The starting design is a 125-residue nanobody modelled against a bacterial bAvd-like domain-containing protein. All structures and binding outcomes here come from computation, and none has been measured.

Target sequence: MSSGSIPTVYVQWETFLHWLLDRTEGFPKRLRFTLTSRIDNRALDVFERLVEARYSRDKINLLSAINRDLEILRLLLRIAHDRRALDHRAFDHATVQIDTTGRMIGGWLRQQRQRSNTR

Starting nanobody: QVQLVESGGGSVQAGGSLRLSCAASGQTKRIRLYGWFRQAPGKEREGVAALNVLLGKTYYADSVKGRFTVSLDNAKNTVYLQMNSLKPEDTALYYCAANHEFFKDMLEPEFYSYWGQGTQVTVSA

Co-folded model of the target and the binder:
């Protein structure tokens, strides 16, 4: 992954994060301490790990953890959709944004694994 | 885990200004949320301002919007509350609070795990 791709994934996720926090603001109060909190903090976990991955020599572990975070987030958002907290258009949008980020992370991870093999 | 120590309280005339400080120590890198709360005698503790550490986004109670500003100096692990245009109804014991997780109800005290001892603010008519 080039240095230009790294800023792109940060911008992609930060933009989505703001959108997501706005959407979860509208979730019913009965979900705030369970589903809403888990979605919000999982999305913040991804952002935090992206920031950490910029500086760390252990990028493979961090990028793998982000992949796991993205999968958990997909599942939580599907539950939110099933419970009518997230409408179909918002769920589709979130899915596209998470998949886009996942492709960027996958590319970055492949690049890091190739570097690890030459060392 | 996290220790919080407030300072900067005092007495001021209505229309005046004060700046409160909250020095955080311990596991400060794991803090996602800082909050300022206040409690007047005979009243329940109420949220005044909050800050999302990762995004730098700030939130305020309607009663203080435009008058109070919360900020964070990450290098010093110190949270500030700048209070301008003070009114007698702002008189209260002011607390700094912190939490490792972000919550939507960030002006509600029950979601904060760490608390300071408080600093008194008194505003004379």
């Amino acid at each position: 992954m080039s240095s230009g791709s790294i800023p792109t994934v940060y911008v992609q996720w930060e933009t989505f994060l703001h959108w997501l926090l706005d959407r979860t603001e509208g979730f019913p109060k009965r979900l705030r301490f369970t589903l809403t909190s888990r979605i919000d903090n999982r999305a913040l976990d991804v952002f935090e790990r992206l920031v950490e991955a910029r500086y760390s020599r252990d990028k493979i572990n961090l990028l793998s953890a982000i992949n796991r975070d993205l999968e958990i987030l997909r599942l939580l958002l599907r539950i939110a959709h099933d419970r009518r907290a997230l409408d179909h258009r918002a769920f589709d949008h979130a899915t596209v944004q998470i998949d886009t980020t996942g492709r960027m992370i996958g590319g970055w991870l492949r690049q890091q694994r190739q570097r690890s093999n030459t060392r | 885990q996290v220790q919080l120590v407030e300072s900067g309280g005092g007495s001021v005339q209505a229309g005046g200004s004060l700046r409160l400080s909250c020095a955080a120590s311990g596991q400060t890198k794991r803090i996602r949320l800082y909050g300022w709360f206040r409690q007047a005698p005979g009243k329940e503790r109420e949220g005044v301002a909050a800050l999302n550490v990762l995004l730098g986004k700030t939130y305020y109670a309607d009663s203080v919007k435009g008058r109070f500003t919360v900020s964070l100096d990450n290098a010093k692990n110190t949270v500030y509350l700048q209070m301008n245009s003070l009114k007698p109804e702002d008189t209260a014991l002011y607390y700094c609070a912190a939490n490792h997780e972000f919550f939507k109800d960030m002006l509600e005290p029950e979601f904060y795990s760490y608390w300071g001892q408080g600093t008194q603010v008194t505003v004379s008519a």

Numbering runs sequentially along each chain, without an antibody scheme. The nanobody sits on a mostly helical surface. In CDR1, its R32 reaches the target's N41, L44, D45 and E48. In CDR2, L54 and L55 cover a largely hydrophobic patch around the target's F47. CDR3 sets E101 and F102 beside the target's N41, K104 between its E25 and D40, and F111 against its loop residue F33, while the binder's D105 pairs with the target's own R32. Each mutant is built on the baseline, the best design so far, and compared with it.

How would R32E/K104N change the binder's engagement with the target? It greatly weakens predicted engagement. The binder's R32 forms salt bridges with the target's D45 and E48, and its K104 does so with E25 and D40. The mutant reverses one charge and removes the other, plausibly a poor match for these acidic sites. It cannot be placed reliably on the target, so its contacts are unknown, and neither mutation can be blamed alone.

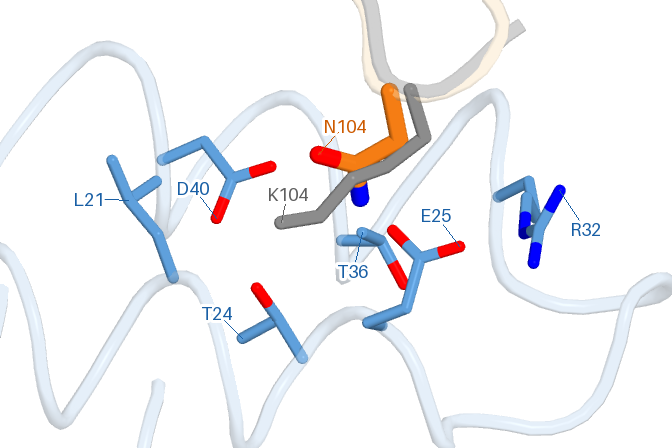
K104N, overlaid on the starting pose near target L21, T24, E25 and D40, with the old side chain gray, the new one orange and target residues blue. In every panel, a dashed line is a polar contact in that particular model; the text counts only contacts that most of the models share.

What is the impact of L54W/E101D on binding strength? Predicted strength is about the same. In CDR2, tryptophan keeps the leucine's contacts with the target's F47 and E48, trades L44 for V51 and adds a hydrogen bond to E48. The shorter D101 still touches the target's N41. However, the binder's F102 loses contact with D40 and L44, so gains and losses may cancel. The baseline stays.

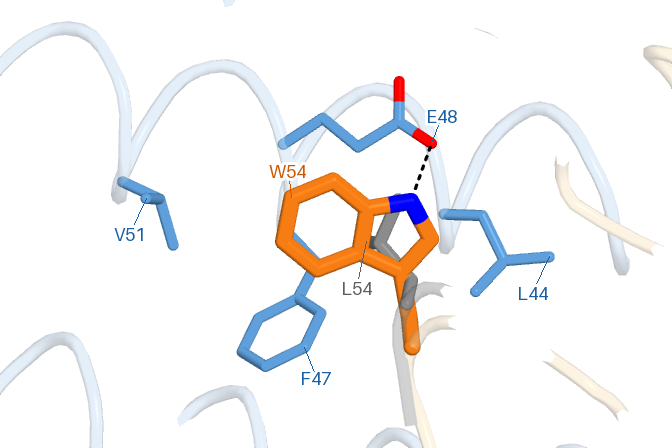
L54W beside target L44, F47, E48 and V51.

How does the D105N mutant fare against the baseline? It is predicted to fare about equally, and is not kept. This CDR3 position gives up its salt bridge to the target's R32, but the neutral amide still rests against that arginine and hydrogen-bonds to it, which may be substitute enough.

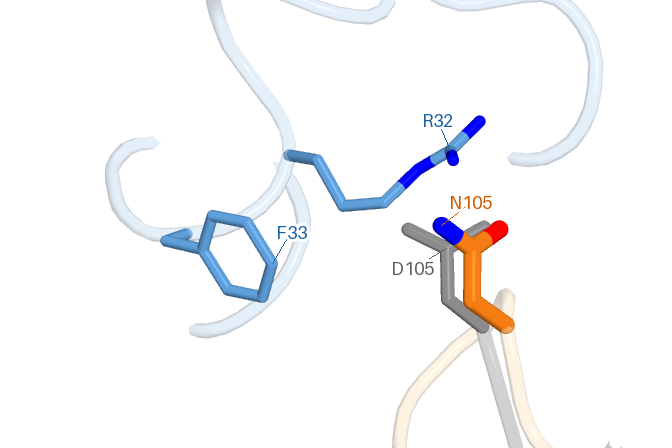
D105N beside target R32 and F33.

What would N52F do to engagement? It strengthens modelled engagement. The CDR2 asparagine has no lasting contact with the target, whereas phenylalanine reaches the target's L44. The binder's neighbouring L54 and L55 give up some contacts, but covering an exposed leucine with an aromatic ring seems to outweigh that. N52F joins the baseline.

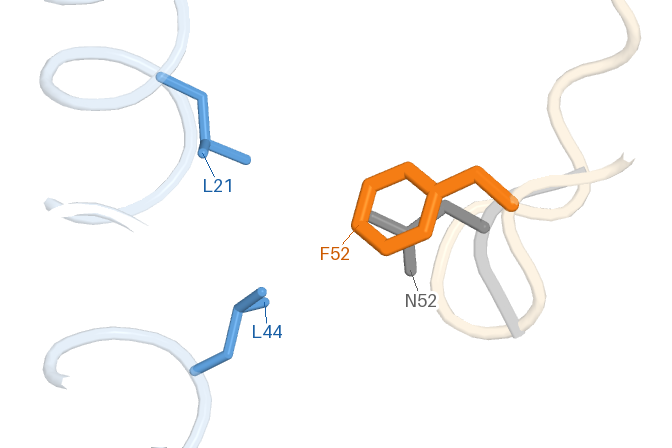
N52F beside target L21 and L44.

How does K104A affect binding strength? Predicted strength falls sharply. Besides its salt bridges to the target's E25 and D40, the lysine hydrogen-bonds to T24 and the backbone of L21, and lies along R32 and T36. Alanine is too short to hold any of these. As the only mutation, it shows how heavily the modelled interface depends on this CDR3 position.

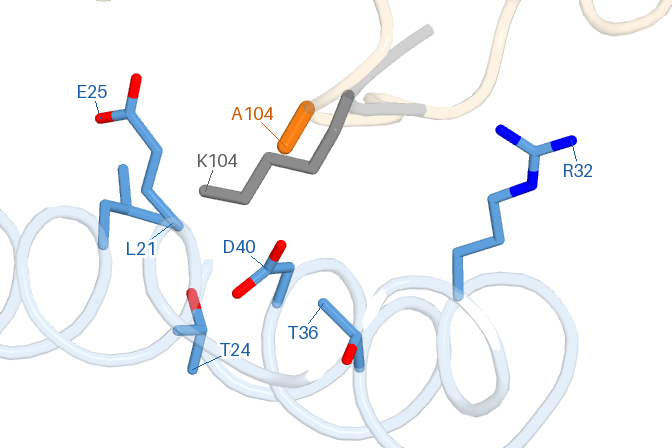
K104A among target L21, T24, E25, R32, T36 and D40.

How does E101N/K104H compare with the baseline? It is predicted to fare better. N101 touches the target's N41 as the glutamate did, but without a negative charge near an acidic surface. H104 replaces the lysine's salt bridges with hydrogen bonds to the target's D40 and the backbone of E25, and keeps those to T24 and the backbone of L21. The binder's F102 also gains contact with L21. A compact polar ring may suit this site, though the credit belongs to the pair, and both are carried forward.

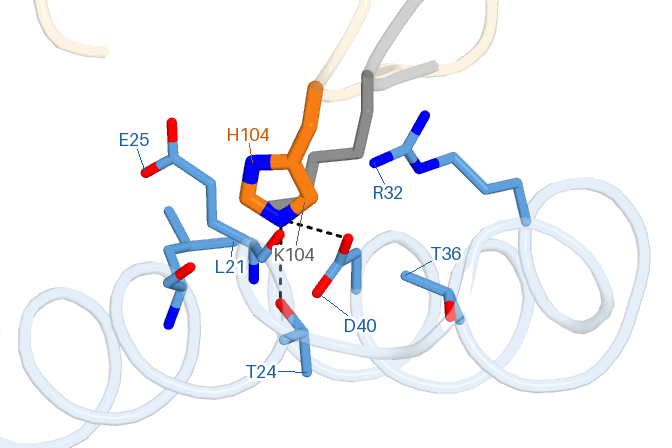
K104H among target L21, T24, E25 and D40.

Would F111V alter engagement with the target? It strengthens predicted engagement. Valine touches the target's F33 just as phenylalanine does, so that contact does not explain the gain. New salt bridges appear nearby, from the binder's D105 to the target's K29 and from the binder's E110 to the target's R32. The smaller side chain perhaps lets CDR3 settle closer. V111 enters the baseline.

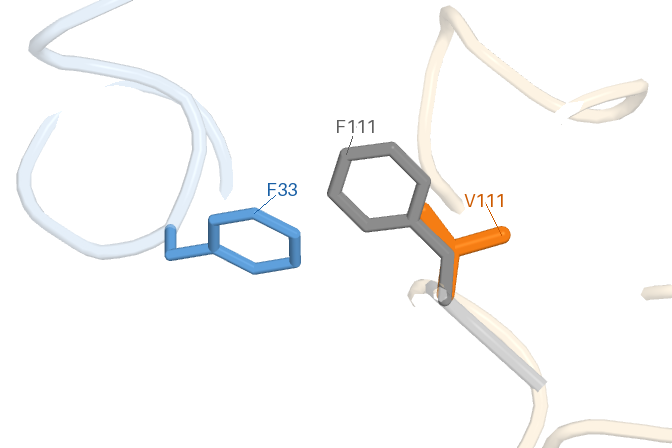
F111V beside target F33.

What is the effect of L55A/H104K on binding strength? Computed strength drops steeply. Alanine in CDR2 loses the leucine's contact with the target's H18. Lysine recovers its original contacts, but the binder's F102 lets go of the target's L21, and the salt bridges that arrived with V111 disappear. Either mutation could contribute, and neither is kept.

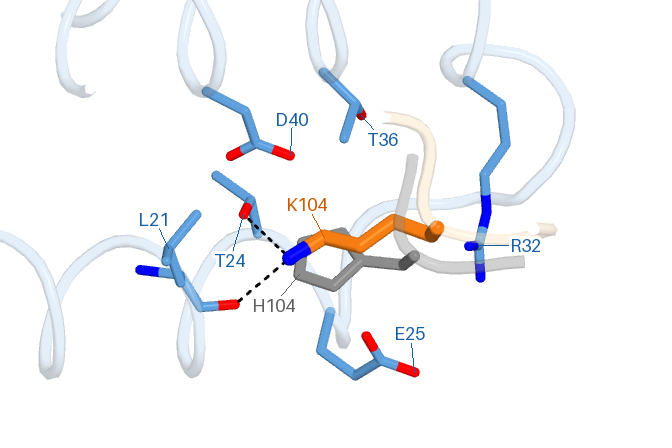
H104K among target L21, T24, E25, R32, T36 and D40.

How does the H104L mutant fare? It is predicted to fare far worse. Leucine only leans on the target's E25, and its side chain cannot replace the histidine's hydrogen bonds to T24, D40 and the backbone. The recently gained CDR3 salt bridges go too. Hydrophobic bulk seems a poor answer to this polar site.

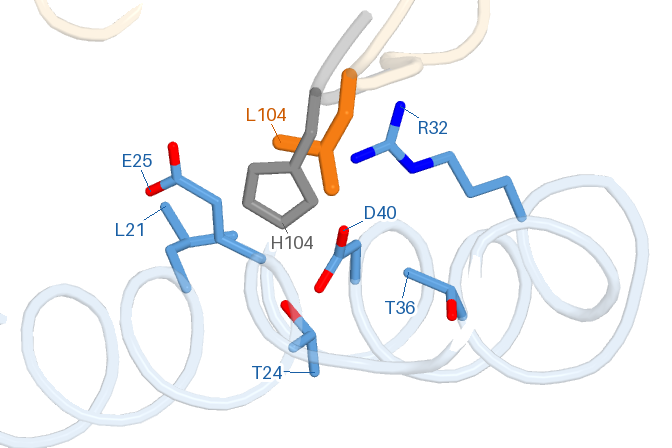
H104L among target L21, T24, E25 and D40.

How would H104K/S113A change engagement? It weakens predicted engagement. Position 113 in CDR3 makes no stable contact as serine or alanine, which points toward the lysine, although an indirect effect remains possible. K104 again bridges to the target's E25 and D40, while the binder's F102 loses L21 and its D105 loses K29. The decline is milder than with L55A/H104K, hinting that L55 is useful.

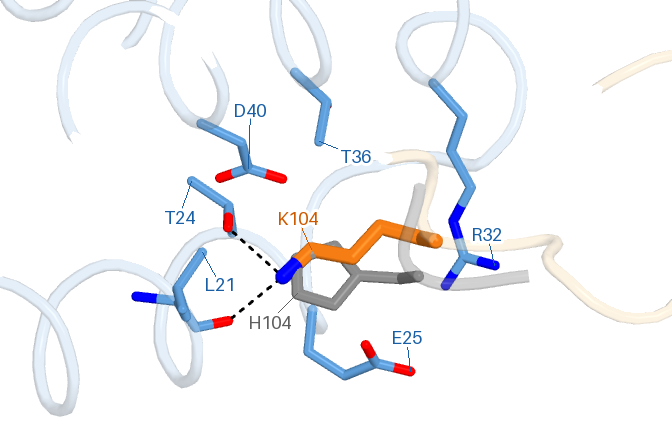
H104K with target L21, T24, E25, R32, T36 and D40 around it.

What impact does L55I/H104R have on binding strength? Predicted strength decreases greatly. Isoleucine preserves contact with the target's H18. Arginine forms a salt bridge with D40 and hydrogen-bonds to T24 and the backbone of L21, but misses the histidine's bond to the backbone of E25. The surrounding CDR3 contacts loosen as they do with L55A/H104K. Arginine may be too long here, though its effect is not separated from that of L55I.

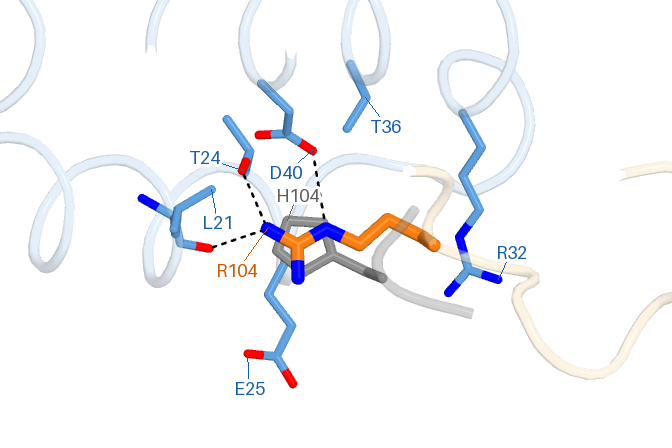
H104R among target L21, T24, E25, R32 and D40.

How does R32H/L55A stand against the baseline? It is predicted to fare worse. The binder's R32 hydrogen-bonds to both the side chain and backbone of the target's N41, lies over L44 and pairs with D45 and E48. Histidine, shorter and mostly neutral, manages only a hydrogen bond to E48. A55 again loses the target's H18, so both losses may matter.

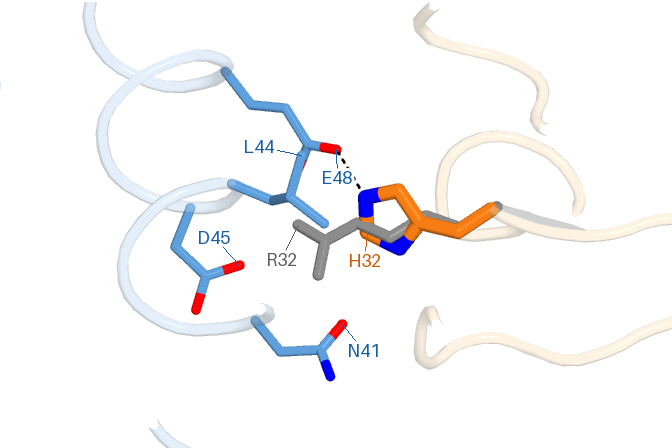
R32H beside target N41, L44, D45 and E48.

What would F102H do to the binder's engagement? It weakens modelled engagement. The backbone hydrogen bond from this CDR3 position to the target's N41 survives, as does contact with L44, but the smaller, more polar ring no longer reaches L21 or D40. A site flanked by leucines probably prefers phenylalanine's broad hydrophobic face.

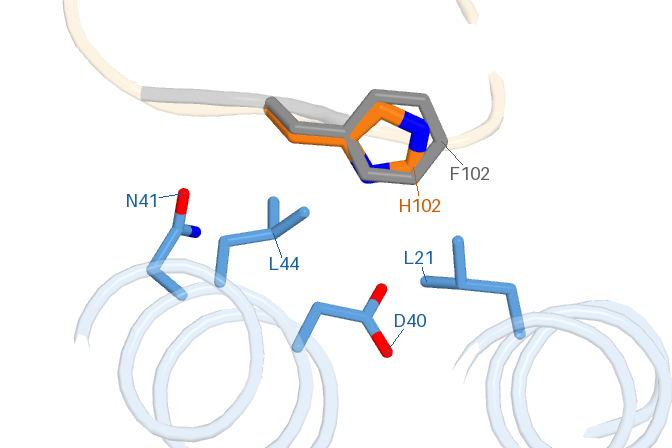
F102H among target L21, D40, N41 and L44.

How does H104F affect binding strength? Predicted strength decreases sharply. Phenylalanine fills the site, touching the target's L21, T24, E25 and T36, yet makes none of the histidine's hydrogen bonds, and neighbouring CDR3 contacts are lost again. Together with the leucine mutant, this suggests that histidine's value lies in its ring nitrogens more than in its bulk.

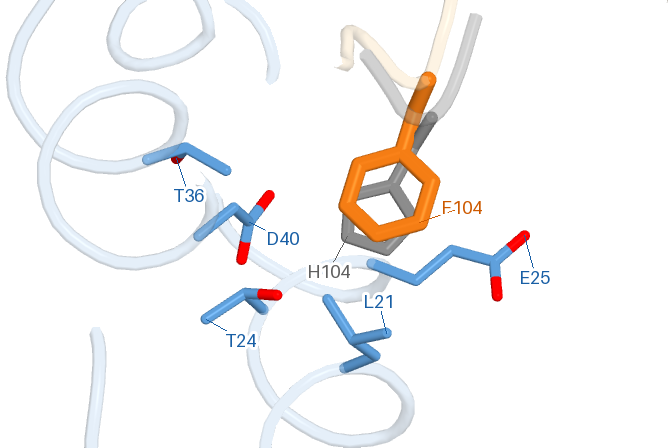
H104F among target L21, T24, E25, T36 and D40.

How does D105E compare with the baseline? It is predicted to fare about equally, so aspartate stays. The longer glutamate rests against the target's R32 but loses the salt bridges to it and to K29. As with D105N, these charge pairs seem dispensable, which also cautions against crediting the K29 bridge for the gain from F111V.

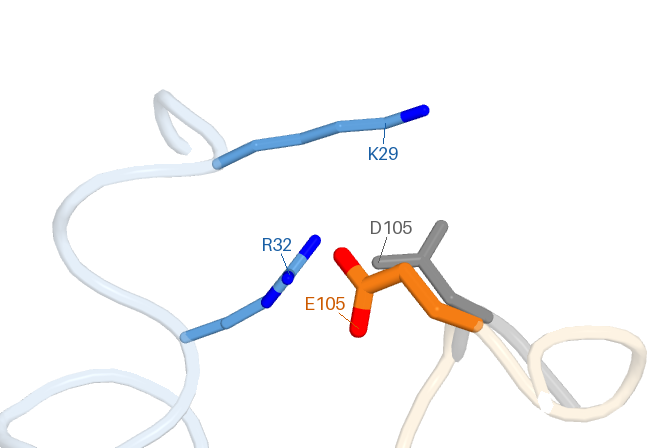
D105E beside target K29 and R32.

How would R32G change engagement with the target? It weakens predicted engagement. With no side chain, this CDR1 position loses its hold on the target's N41, L44, D45 and E48. The binder's L54 picks up L44 and E48, apparently without making up the difference, while its L55 slips off H18. Glycine may also make the loop more flexible.

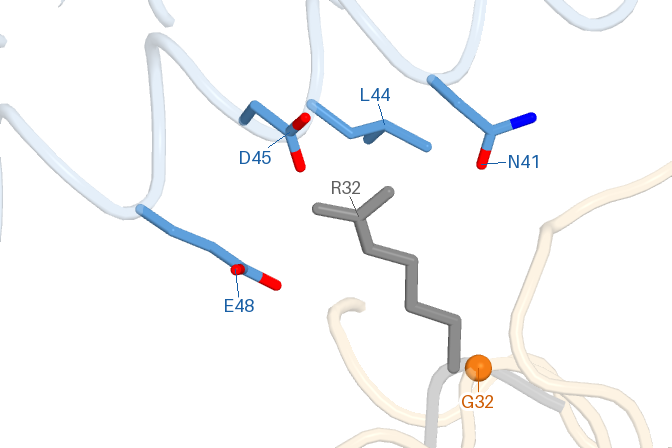
R32G beside target N41, L44, D45 and E48.

What is the impact of R32N on binding strength? Computed strength decreases. Asparagine only grazes the target's N41 and has neither the length nor the charge to pair with D45 and E48. The binder's L54 again gains L44, but a short polar side chain seems unable to do the arginine's work.

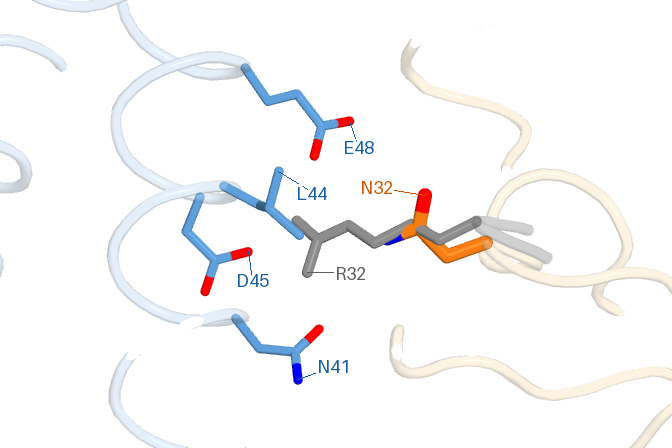
R32N beside target N41, L44, D45 and E48.

The best design overall carries N52F/E101N/K104H/F111V. It is predicted to bind far better than the starting nanobody, and its interface is modelled with confidence.

Final nanobody: QVQLVESGGGSVQAGGSLRLSCAASGQTKRIRLYGWFRQAPGKEREGVAALFVLLGKTYYADSVKGRFTVSLDNAKNTVYLQMNSLKPEDTALYYCAANHNFFHDMLEPEVYSYWGQGTQVTVSA

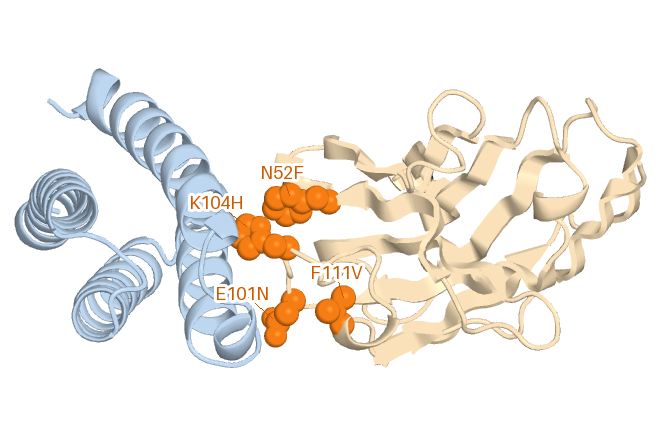
The whole final complex, with the target pale blue, the binder pale orange and the side chains that differ from the start as orange spheres.

For this target, the predictions favor a long, positive side chain at binder position 32, where arginine spans the target's N41, D45 and E48. At binder position 104 they favor hydrogen bonding to the target's T24, D40 and nearby backbone. Histidine, introduced together with N101, appears to do this best, ahead of lysine or arginine. Between these polar anchors, they favor phenylalanines at binder positions 52 and 102 over the target's L21 and L44, with L54 and L55 covering its F47 and H18.

Beside the target's F33, the predictions prefer valine to phenylalanine at binder position 111. The binder's D105, E108 and E110 face the target's basic K29 and R32, though position 105 tolerates both asparagine and glutamate. The changes to avoid are shortening or neutralizing the binder's R32, putting a more polar ring at 102 and, above all, placing a tiny or purely hydrophobic side chain at 104.